The starting design is an antibody Fv that sits against a helical patch of a bacterial YCII-related domain-containing protein.

Target sequence: MPTYAVTYHYTATTEHLAEVRPIHREWLAARLAEGSLLASGPMVDTPTSLLIWKANSVQELAALLDHDPFDIAGCIGERVIQEWNPVFGPWS

Starting design: VH: QVQLVQSGAEVKKPGASVKVSCKAFGYTSDDRGTHWVRQAPGQGLEWVGWILSLKGFTKYAQKFQGRVTMTRDTSISTAYMELSRLRSDDTAVYYCARFHGEGGSEALDVWGQGTMVTVSS VL: DIQMTQSPSSVSASVGDRVTIACRASQDVKNDLNWYQQRPGKAPQLLIYAGRNLYSGVPSRFSGSGSGTDFTLTINSLQPEDFATYYCQQSFIAPFTFGGGTKLEIK

Predicted starting complex, target first:
Amino acid sequence: MPTYAVTYHYTATTEHLAEVRPIHREWLAARLAEGSLLASGPMVDTPTSLLIWKANSVQELAALLDHDPFDIAGCIGERVIQEWNPVFGPWS
Amino acid sequence: QVQLVQSGAEVKKPGASVKVSCKAFGYTSDDRGTHWVRQAPGQGLEWVGWILSLKGFTKYAQKFQGRVTMTRDTSISTAYMELSRLRSDDTAVYYCARFHGEGGSEALDVWGQGTMVTVSS
Amino acid sequence: DIQMTQSPSSVSASVGDRVTIACRASQDVKNDLNWYQQRPGKAPQLLIYAGRNLYSGVPSRFSGSGSGTDFTLTINSLQPEDFATYYCQQSFIAPFTFGGGTKLEIK
């Protein structure tokens, strides 16, 4: 099953992100428990996040990501999905 | 000056429904969510759910799934909570609350006055 | 769901006393922990947000400390108006759960 690096570029205000973030976290926690999400976190000092996913295809992953509360609430300006080959680390 | 004003007390029989309103005054934008919190007599605070103004996106505590519906009317800055199939243990004061703080706080700093809902036969 | 456990459930104290209330989360909530005061017959009022930040207009005798799973509210010189019920609440992850409350009573 391929691994993907997803980058979110946020356009929402700090306040709007803070309001939606706990619901986004609940959604992420469910994906982590299912094993489809491997890692997630915001980049330091930029309005971006990195997420690491396992999915059967880019299309499957995109459909899943459309249900992220951050996406539904309009917080994401650009979503970049790249297939990633983890050579070293806990997911290799 | 930010203020939340709720509808008046309600007395209901078991099996009925209740709809509580929460009107916001003094907000510069209506893009903020409204939280609903209840408190049974002599008991603690219990989070019921939240509605974001954006297209009625909602999140409910699992305990209330299937019985609670939260809606809003942005034209009058009003949020609603409807609880159906009422039972006696739904007797409580129902509060609406909003996040309104500086610096990105997620705390509930503005609360309505509360609406007493009494369910009795 | 993150469970929030407050202790003690009640405390009796005198004016001028120092009172400490504990709140424990079942999971790491980082600093996303809030404290509320509720006087009888009134809506809750925010005291402390994000673990330690004093909300505007709240007297400096109130302070919050802790992070992760263990948090403390301290009142350093109890005043007559401080006899109320105090609640912690996590805002890290939905559902936004409250502690069971601590009732502060006059001795």
């Amino acid at each position: 099953m391929p691994t993907y690096a997803v980058t979110y570029h946020y356009t929402a205000t700090t306040e709007h992100l803070a309001e939606v973030r706990p619901i986004h976290r609940e959604w992420l926690a469910a994906r982590l428990a299912e094993g489809s999400l491997l890692a997630s976190g915001p980049m330091v000092d930029t309005p971006t996040s990195l997420l690491i996913w396992k999915a059967n295809s880019v299309q499957e992953l995109a459909a899943l990501l459309d249900h992220d509360p951050f996406d539904i609430a309009g917080c994401i300006g650009e979503r970049v999905i790249q297939e990633w080959n983890p050579v070293f680390g806990p997911w290799s | 000056q930010v203020q939340l004003v709720q509808s008046g007390a309600e007395v209901k029989k078991p099996g009925a429904s209740v709809k509580v309103s929460c009107k916001a005054f003094g907000y510069t934008s209506d893009d903020r969510g409204t939280h609903w919190v209840r408190q049974a007599p002599g008991q603690g605070l219990e989070w019921v759910g939240w509605i974001l103004s954006l297209k009625g996106f909602t999140k409910y505590a699992q305990k209330f799934q299937g019985r609670v519906t939260m809606t809003r009317d942005t034209s009058i800055s009003t949020a609603y909570m409807e609880l159906s199939r009422l039972r006696s243990d739904d007797t409580a004061v129902y509060y609406c609350a909003r996040f309104h703080g500086e610096g990105g706080s997620e705390a509930l700093d503005v609360w309505g006055q509360g609406t007493m809902v009494t369910v009795s036969s | 769901d993150i469970q929030m456990t407050q202790s003690p459930s009640s405390v009796s104290a005198s004016v001028g006393d120092r009172v400490t209330i504990a709140c424990r989360a079942s999971q790491d909530v980082k600093n996303d922990l809030n404290w509320y005061q509720q006087r009888p017959g009134k809506a809750p009022q925010l005291l402390i947000y994000a673990g330690r930040n004093l909300y505007s207009g709240v007297p400096s005798r109130f302070s919050g400390s802790g992070s992760g799973t263990d948090f403390t509210l301290t009142i350093n010189s109890l005043q007559p108006e401080d006899f109320a019920t105090y609640y912690c609440q996590q805002s890290f992850i939905a559902p936004f759960t409250f502690g069971g409350g601590t009732k502060l009573e006059i001795k």

Every structure and binding effect described here is a computational prediction, not a measurement. Residues are numbered sequentially along each chain.

The heavy chain covers target E19 and I23, while the light chain meets target P22, R25 and E26. Salt bridges join heavy-chain K59 to target E26, heavy-chain E106 to target R21, and light-chain D32 to target R25. Each variant is built from and compared with the best design so far, called the reference.

## Variant 1

What does light-chain I93M do, where isoleucine rests against target R25 and E26?

Computed binding goes up, and the variant becomes the reference. Methionine touches the same residues, perhaps fitting better because it is flexible and unbranched. Elsewhere, heavy-chain W50 gains a hydrogen bond to target E19, while the salt bridge to target R21 is lost.

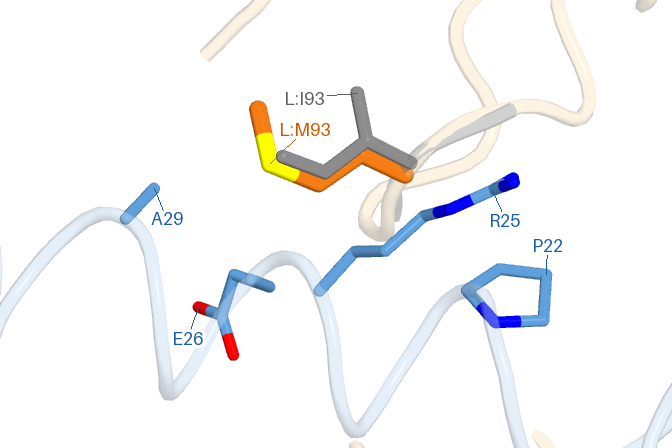
Light-chain I93M, with the old side chain gray, the new one orange, and target P22, R25, E26 and A29 blue. The close-ups each come from a single predicted structure, whose polar contacts are dashed; the text follows the consensus of the predictions, so the two can differ.

## Variant 2

Heavy-chain L52 now touches target H16 and A73. How does L52I fare?

It is predicted to destabilize the complex and is dropped. Isoleucine only grazes the target, and heavy-chain W50 loses its hydrogen bond to target E19. Branching nearer the backbone probably spoils the fit.

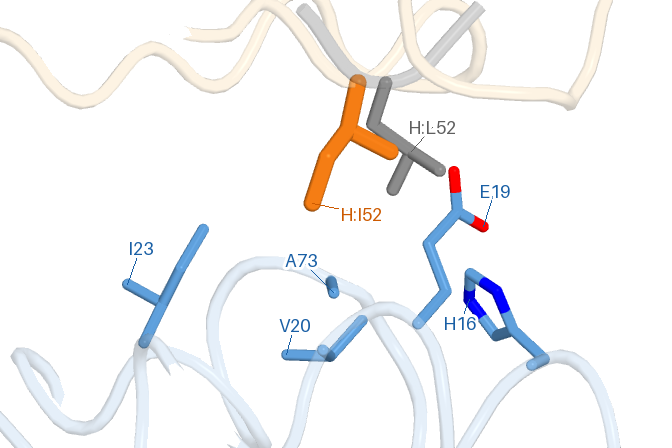
Heavy-chain L52I with target H16, E19, V20, I23 and A73.

## Variant 3

Heavy-chain R32 hydrogen-bonds to the backbone of target E15, and heavy-chain K55 touches target A73. What follows from R32A+K55I?

Computed binding goes down, so the reference stays. The isoleucine reaches target I72 as well as A73, but the alanine merely brushes target E19. Losing a hydrogen bond and positive charge near an acidic surface may outweigh the added packing.

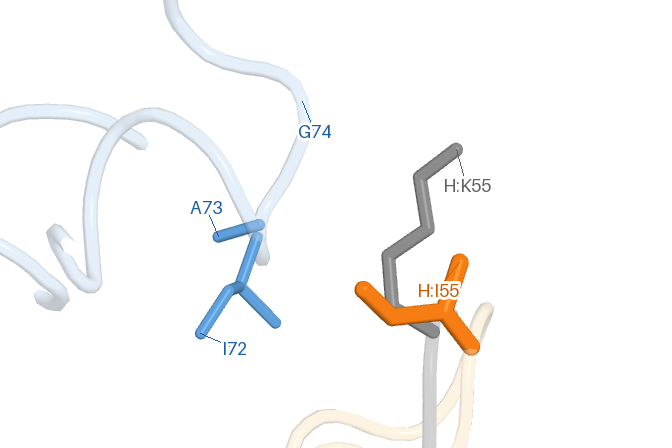
Heavy-chain K55I with target I72, A73 and G74.

## Variant 4

What about heavy-chain F57M+F99Y, where F57 lies against target I23, P69 and I72 and F99 has no lasting contact?

The pair is predicted to stabilize the complex and is carried forward. M57 trades target I23 for A73, and Y99 grazes target E15. Heavy-chain L52 leaves target A73 for E19, V20 and I23. This repacking may explain the gain, though neither replacement is tested alone.

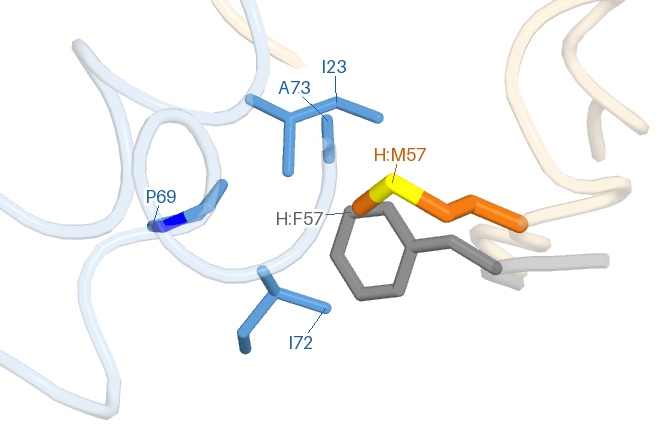
Heavy-chain F57M with target I23, P69, I72 and A73.

## Variant 5

Heavy-chain L54 touches target H16 and A73, and its backbone hydrogen-bonds to E19. Light-chain D32 pairs with target R25, and light-chain F96 rests on target P22. What happens with heavy-chain L54I and light-chain D32S+F96Y?

Computed binding falls sharply, and the variant is discarded. Y96 still meets target P22, but I54 keeps only target H16, and S32 cannot form the salt bridge. These losses may add up, though their shares are unknown.

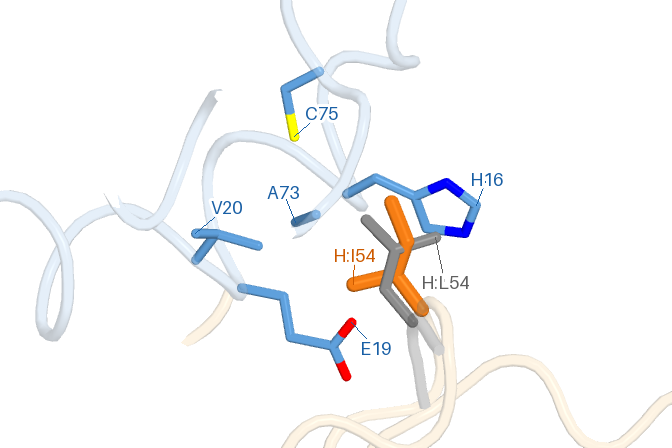
Heavy-chain L54I with target H16, E19, V20, A73 and C75.

## Variant 6

Heavy-chain D31 makes no lasting contact with the target. What does D31N do?

Computed binding is about the same, and the reference stands. Asparagine also stays clear of the target, suggesting that this charge matters little.

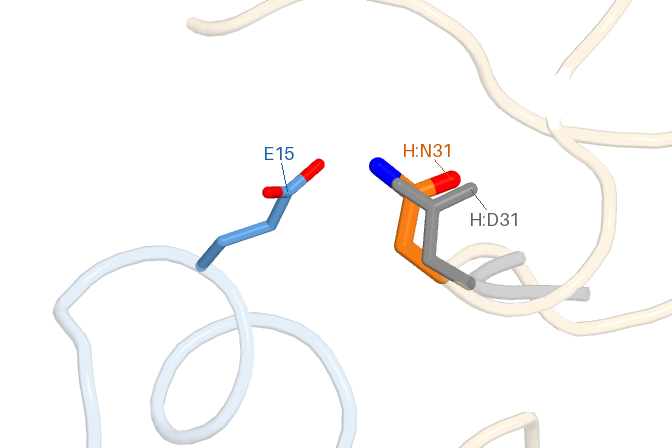
Heavy-chain D31N with target E15.

## Variant 7

The backbone of heavy-chain G33 hydrogen-bonds to target E19, while heavy-chain E106 skims target A18 and E19. How does G33A+E106M fare?

It is predicted to destabilize the complex greatly and is dropped. A33 keeps the bond, and both new side chains press against target E19, with M106 also meeting target A18. However, heavy-chain L54 loses its hold on target E19 and A73. The added bulk may displace that neighboring loop.

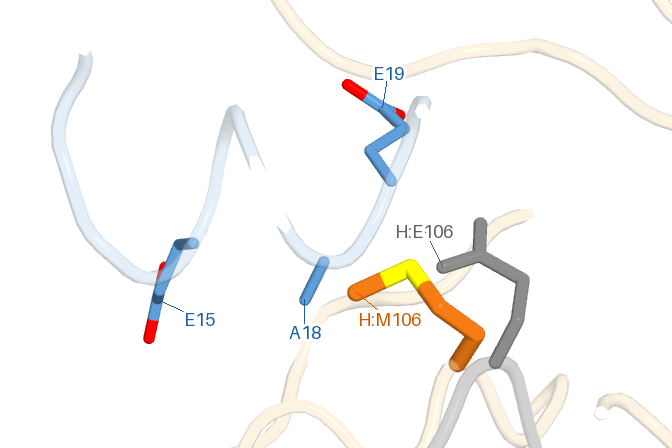
Heavy-chain E106M with target E15, A18 and E19.

## Variant 8

What comes of heavy-chain D31N with light-chain Y55Q+A94V? Of the old residues, only A94 steadily engages the target, through a backbone-to-backbone hydrogen bond with P22.

Computed binding goes up, and all three replacements enter the reference. V94 keeps the bond and nestles against target P22, I23 and E26, although heavy-chain M57 loses target P69 and I72. N31 and Q55 make no lasting contact, so valine filling spare room is a plausible explanation, but it is not tested alone.

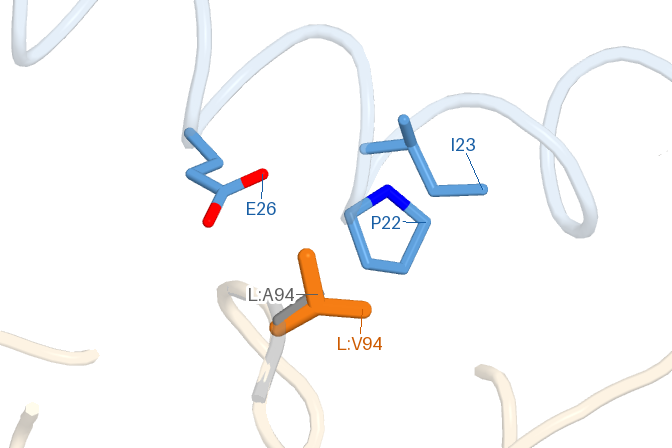
Light-chain A94V with target P22, I23 and E26.

## Variant 9

Heavy-chain E102 has no regular partner on the target. What is the effect of E102H?

Predicted stability hardly moves, and the replacement is not kept. Histidine finds no partner either, which probably explains the indifference.

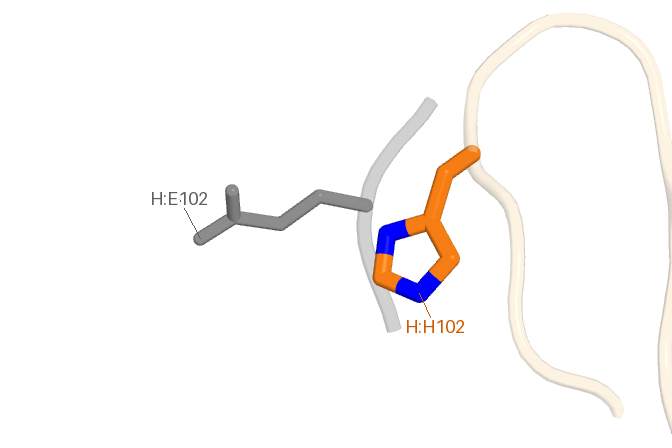
Heavy-chain E102H, with no target residue near enough to draw.

## Variant 10

Heavy-chain S53 hydrogen-bonds to target E19 through both backbone and side chain. Light-chain F92 lies against target R25 and bonds to it through its own backbone. What do heavy-chain S53H and light-chain F92D do together?

Computed binding stays level, leaving the reference in place. D92 keeps the backbone bond and swaps packing for a salt bridge with target R25, while H53 disengages. The gain and loss may cancel.

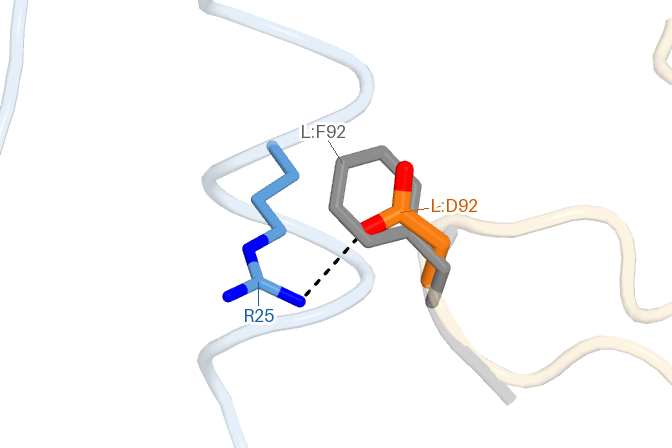
Light-chain F92D with target R25.

## Variant 11

Heavy-chain G104 lightly brushes target A18 and R21. How does G104T compare?

There is little change in computed binding, so glycine stays. Threonine makes no lasting contact, suggesting that this position contributes little.

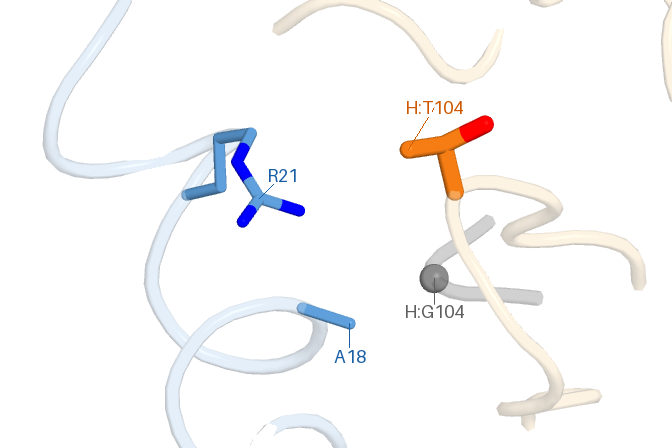
Heavy-chain G104T with target A18 and R21.

## Variant 12

Heavy-chain R32 touches target E15, heavy-chain G33 bonds to target E19, and light-chain D32 pairs with target R25. What follows from heavy-chain R32M+G33Y with light-chain D32W?

The set is predicted to destabilize the complex severely and is rejected. The antibody cannot be placed reliably, so no new contacts explain the result. Crowding by the large rings and loss of the salt bridge are possible causes.

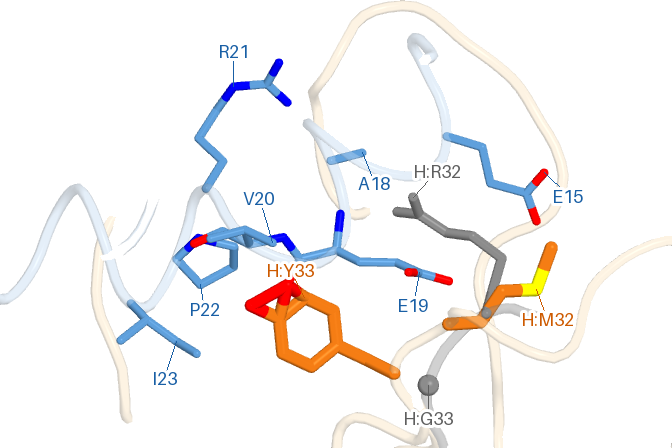
Heavy-chain R32M+G33Y, with the old binder overlaid on the new model, and target E15 and A18 through I23.

## Variant 13

Heavy-chain K59 pairs with target E26, light-chain F92 holds target R25, and light-chain M93 spans target R25, E26 and A29. What about heavy-chain K59R with light-chain F92W+M93V?

Computed binding drops steeply, and the reference is retained. R59 keeps the salt bridge and adds target I23, W92 keeps its predecessor's contacts, and V93 loses only target A29. These modest differences do not explain so large a fall.

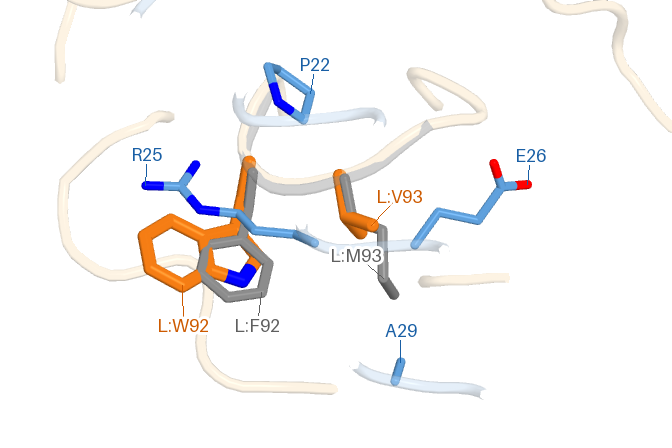
Light-chain F92W+M93V with target P22, R25, E26 and A29.

## Variant 14

Heavy-chain S53 bonds to target E19, heavy-chain G104 skims target A18 and R21, and light-chain M93 touches target R25, E26 and A29. How does heavy-chain S53L+G104T with light-chain M93I fare?

Predicted stability is essentially unchanged, and nothing is carried forward. L53 releases target E19 and I93 loses target A29. In possible compensation, T104 touches target T14 and its backbone hydrogen-bonds to target R21.

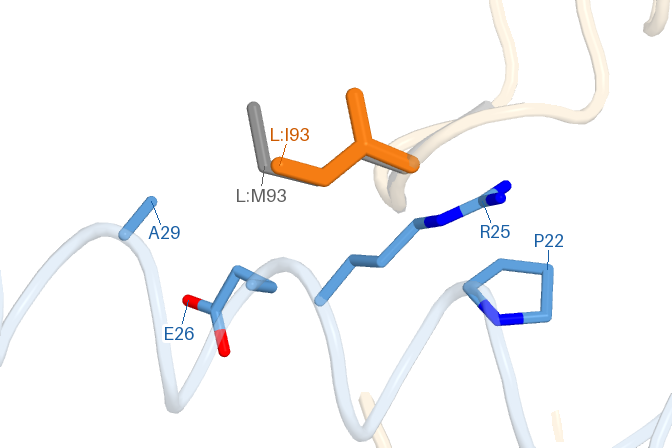
Light-chain M93I with target P22, R25, E26 and A29.

## Variant 15

Heavy-chain S53 bonds to target E19, heavy-chain M57 touches target A73, and light-chain D32 pairs with target R25. What results from heavy-chain S53P+M57L with light-chain D32S?

Computed binding holds roughly steady, so the reference remains. P53 disengages and S32 only grazes target R25. However, L57 meets target P69 and I72, and heavy-chain E106 regains its salt bridge with target R21, perhaps offsetting the losses.

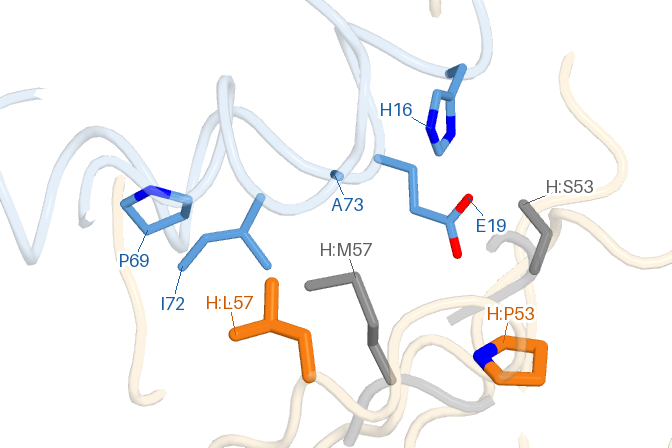
Heavy-chain S53P+M57L with target H16, E19, P69, I72 and A73.

## The resulting design

The best design is variant 8, with computed binding far above that of the start and a confidently modelled interface. It carries heavy-chain D31N+F57M+F99Y and light-chain Y55Q+I93M+A94V.

Final design: VH: QVQLVQSGAEVKKPGASVKVSCKAFGYTSDNRGTHWVRQAPGQGLEWVGWILSLKGMTKYAQKFQGRVTMTRDTSISTAYMELSRLRSDDTAVYYCARYHGEGGSEALDVWGQGTMVTVSS VL: DIQMTQSPSSVSASVGDRVTIACRASQDVKNDLNWYQQRPGKAPQLLIYAGRNLQSGVPSRFSGSGSGTDFTLTINSLQPEDFATYYCQQSFMVPFTFGGGTKLEIK

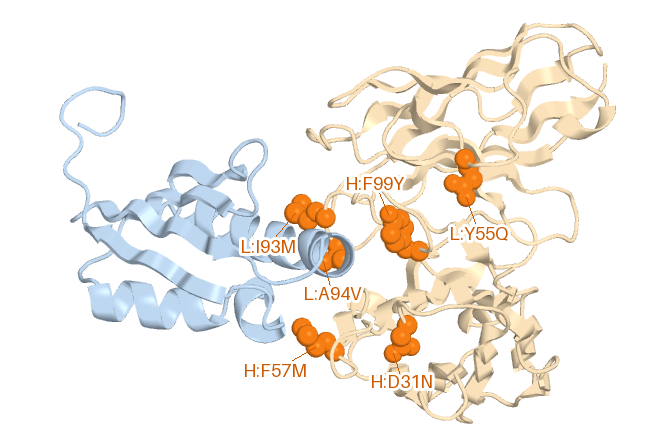
The final complex, with the target pale blue, the binder pale orange, and side chains that differ from the start as orange spheres.

## What the predictions favor

The predictions favor close hydrophobic packing around target P22 and I23, supplied by heavy-chain W50 and L52 and light-chain V94 and F96. Leucine is preferred to isoleucine at heavy-chain 52, and flexible methionine suits light-chain 93. Heavy-chain L54 and M57 extend the nonpolar cover to target A73.

Polar contacts frame this patch. Heavy-chain G33 and S53 hydrogen-bond to target E19, positive heavy-chain K59 faces target E26, and light-chain D32 and the F92 backbone hold target R25. The serine and aspartate appear replaceable when contacts are gained elsewhere.

The predictions argue against enlarging heavy-chain G33 or removing heavy-chain R32, though both warnings rest on combined replacements. They also caution against assuming that a similar side chain is harmless or that an added contact is a gain, since either can come with lost contacts in a neighboring loop.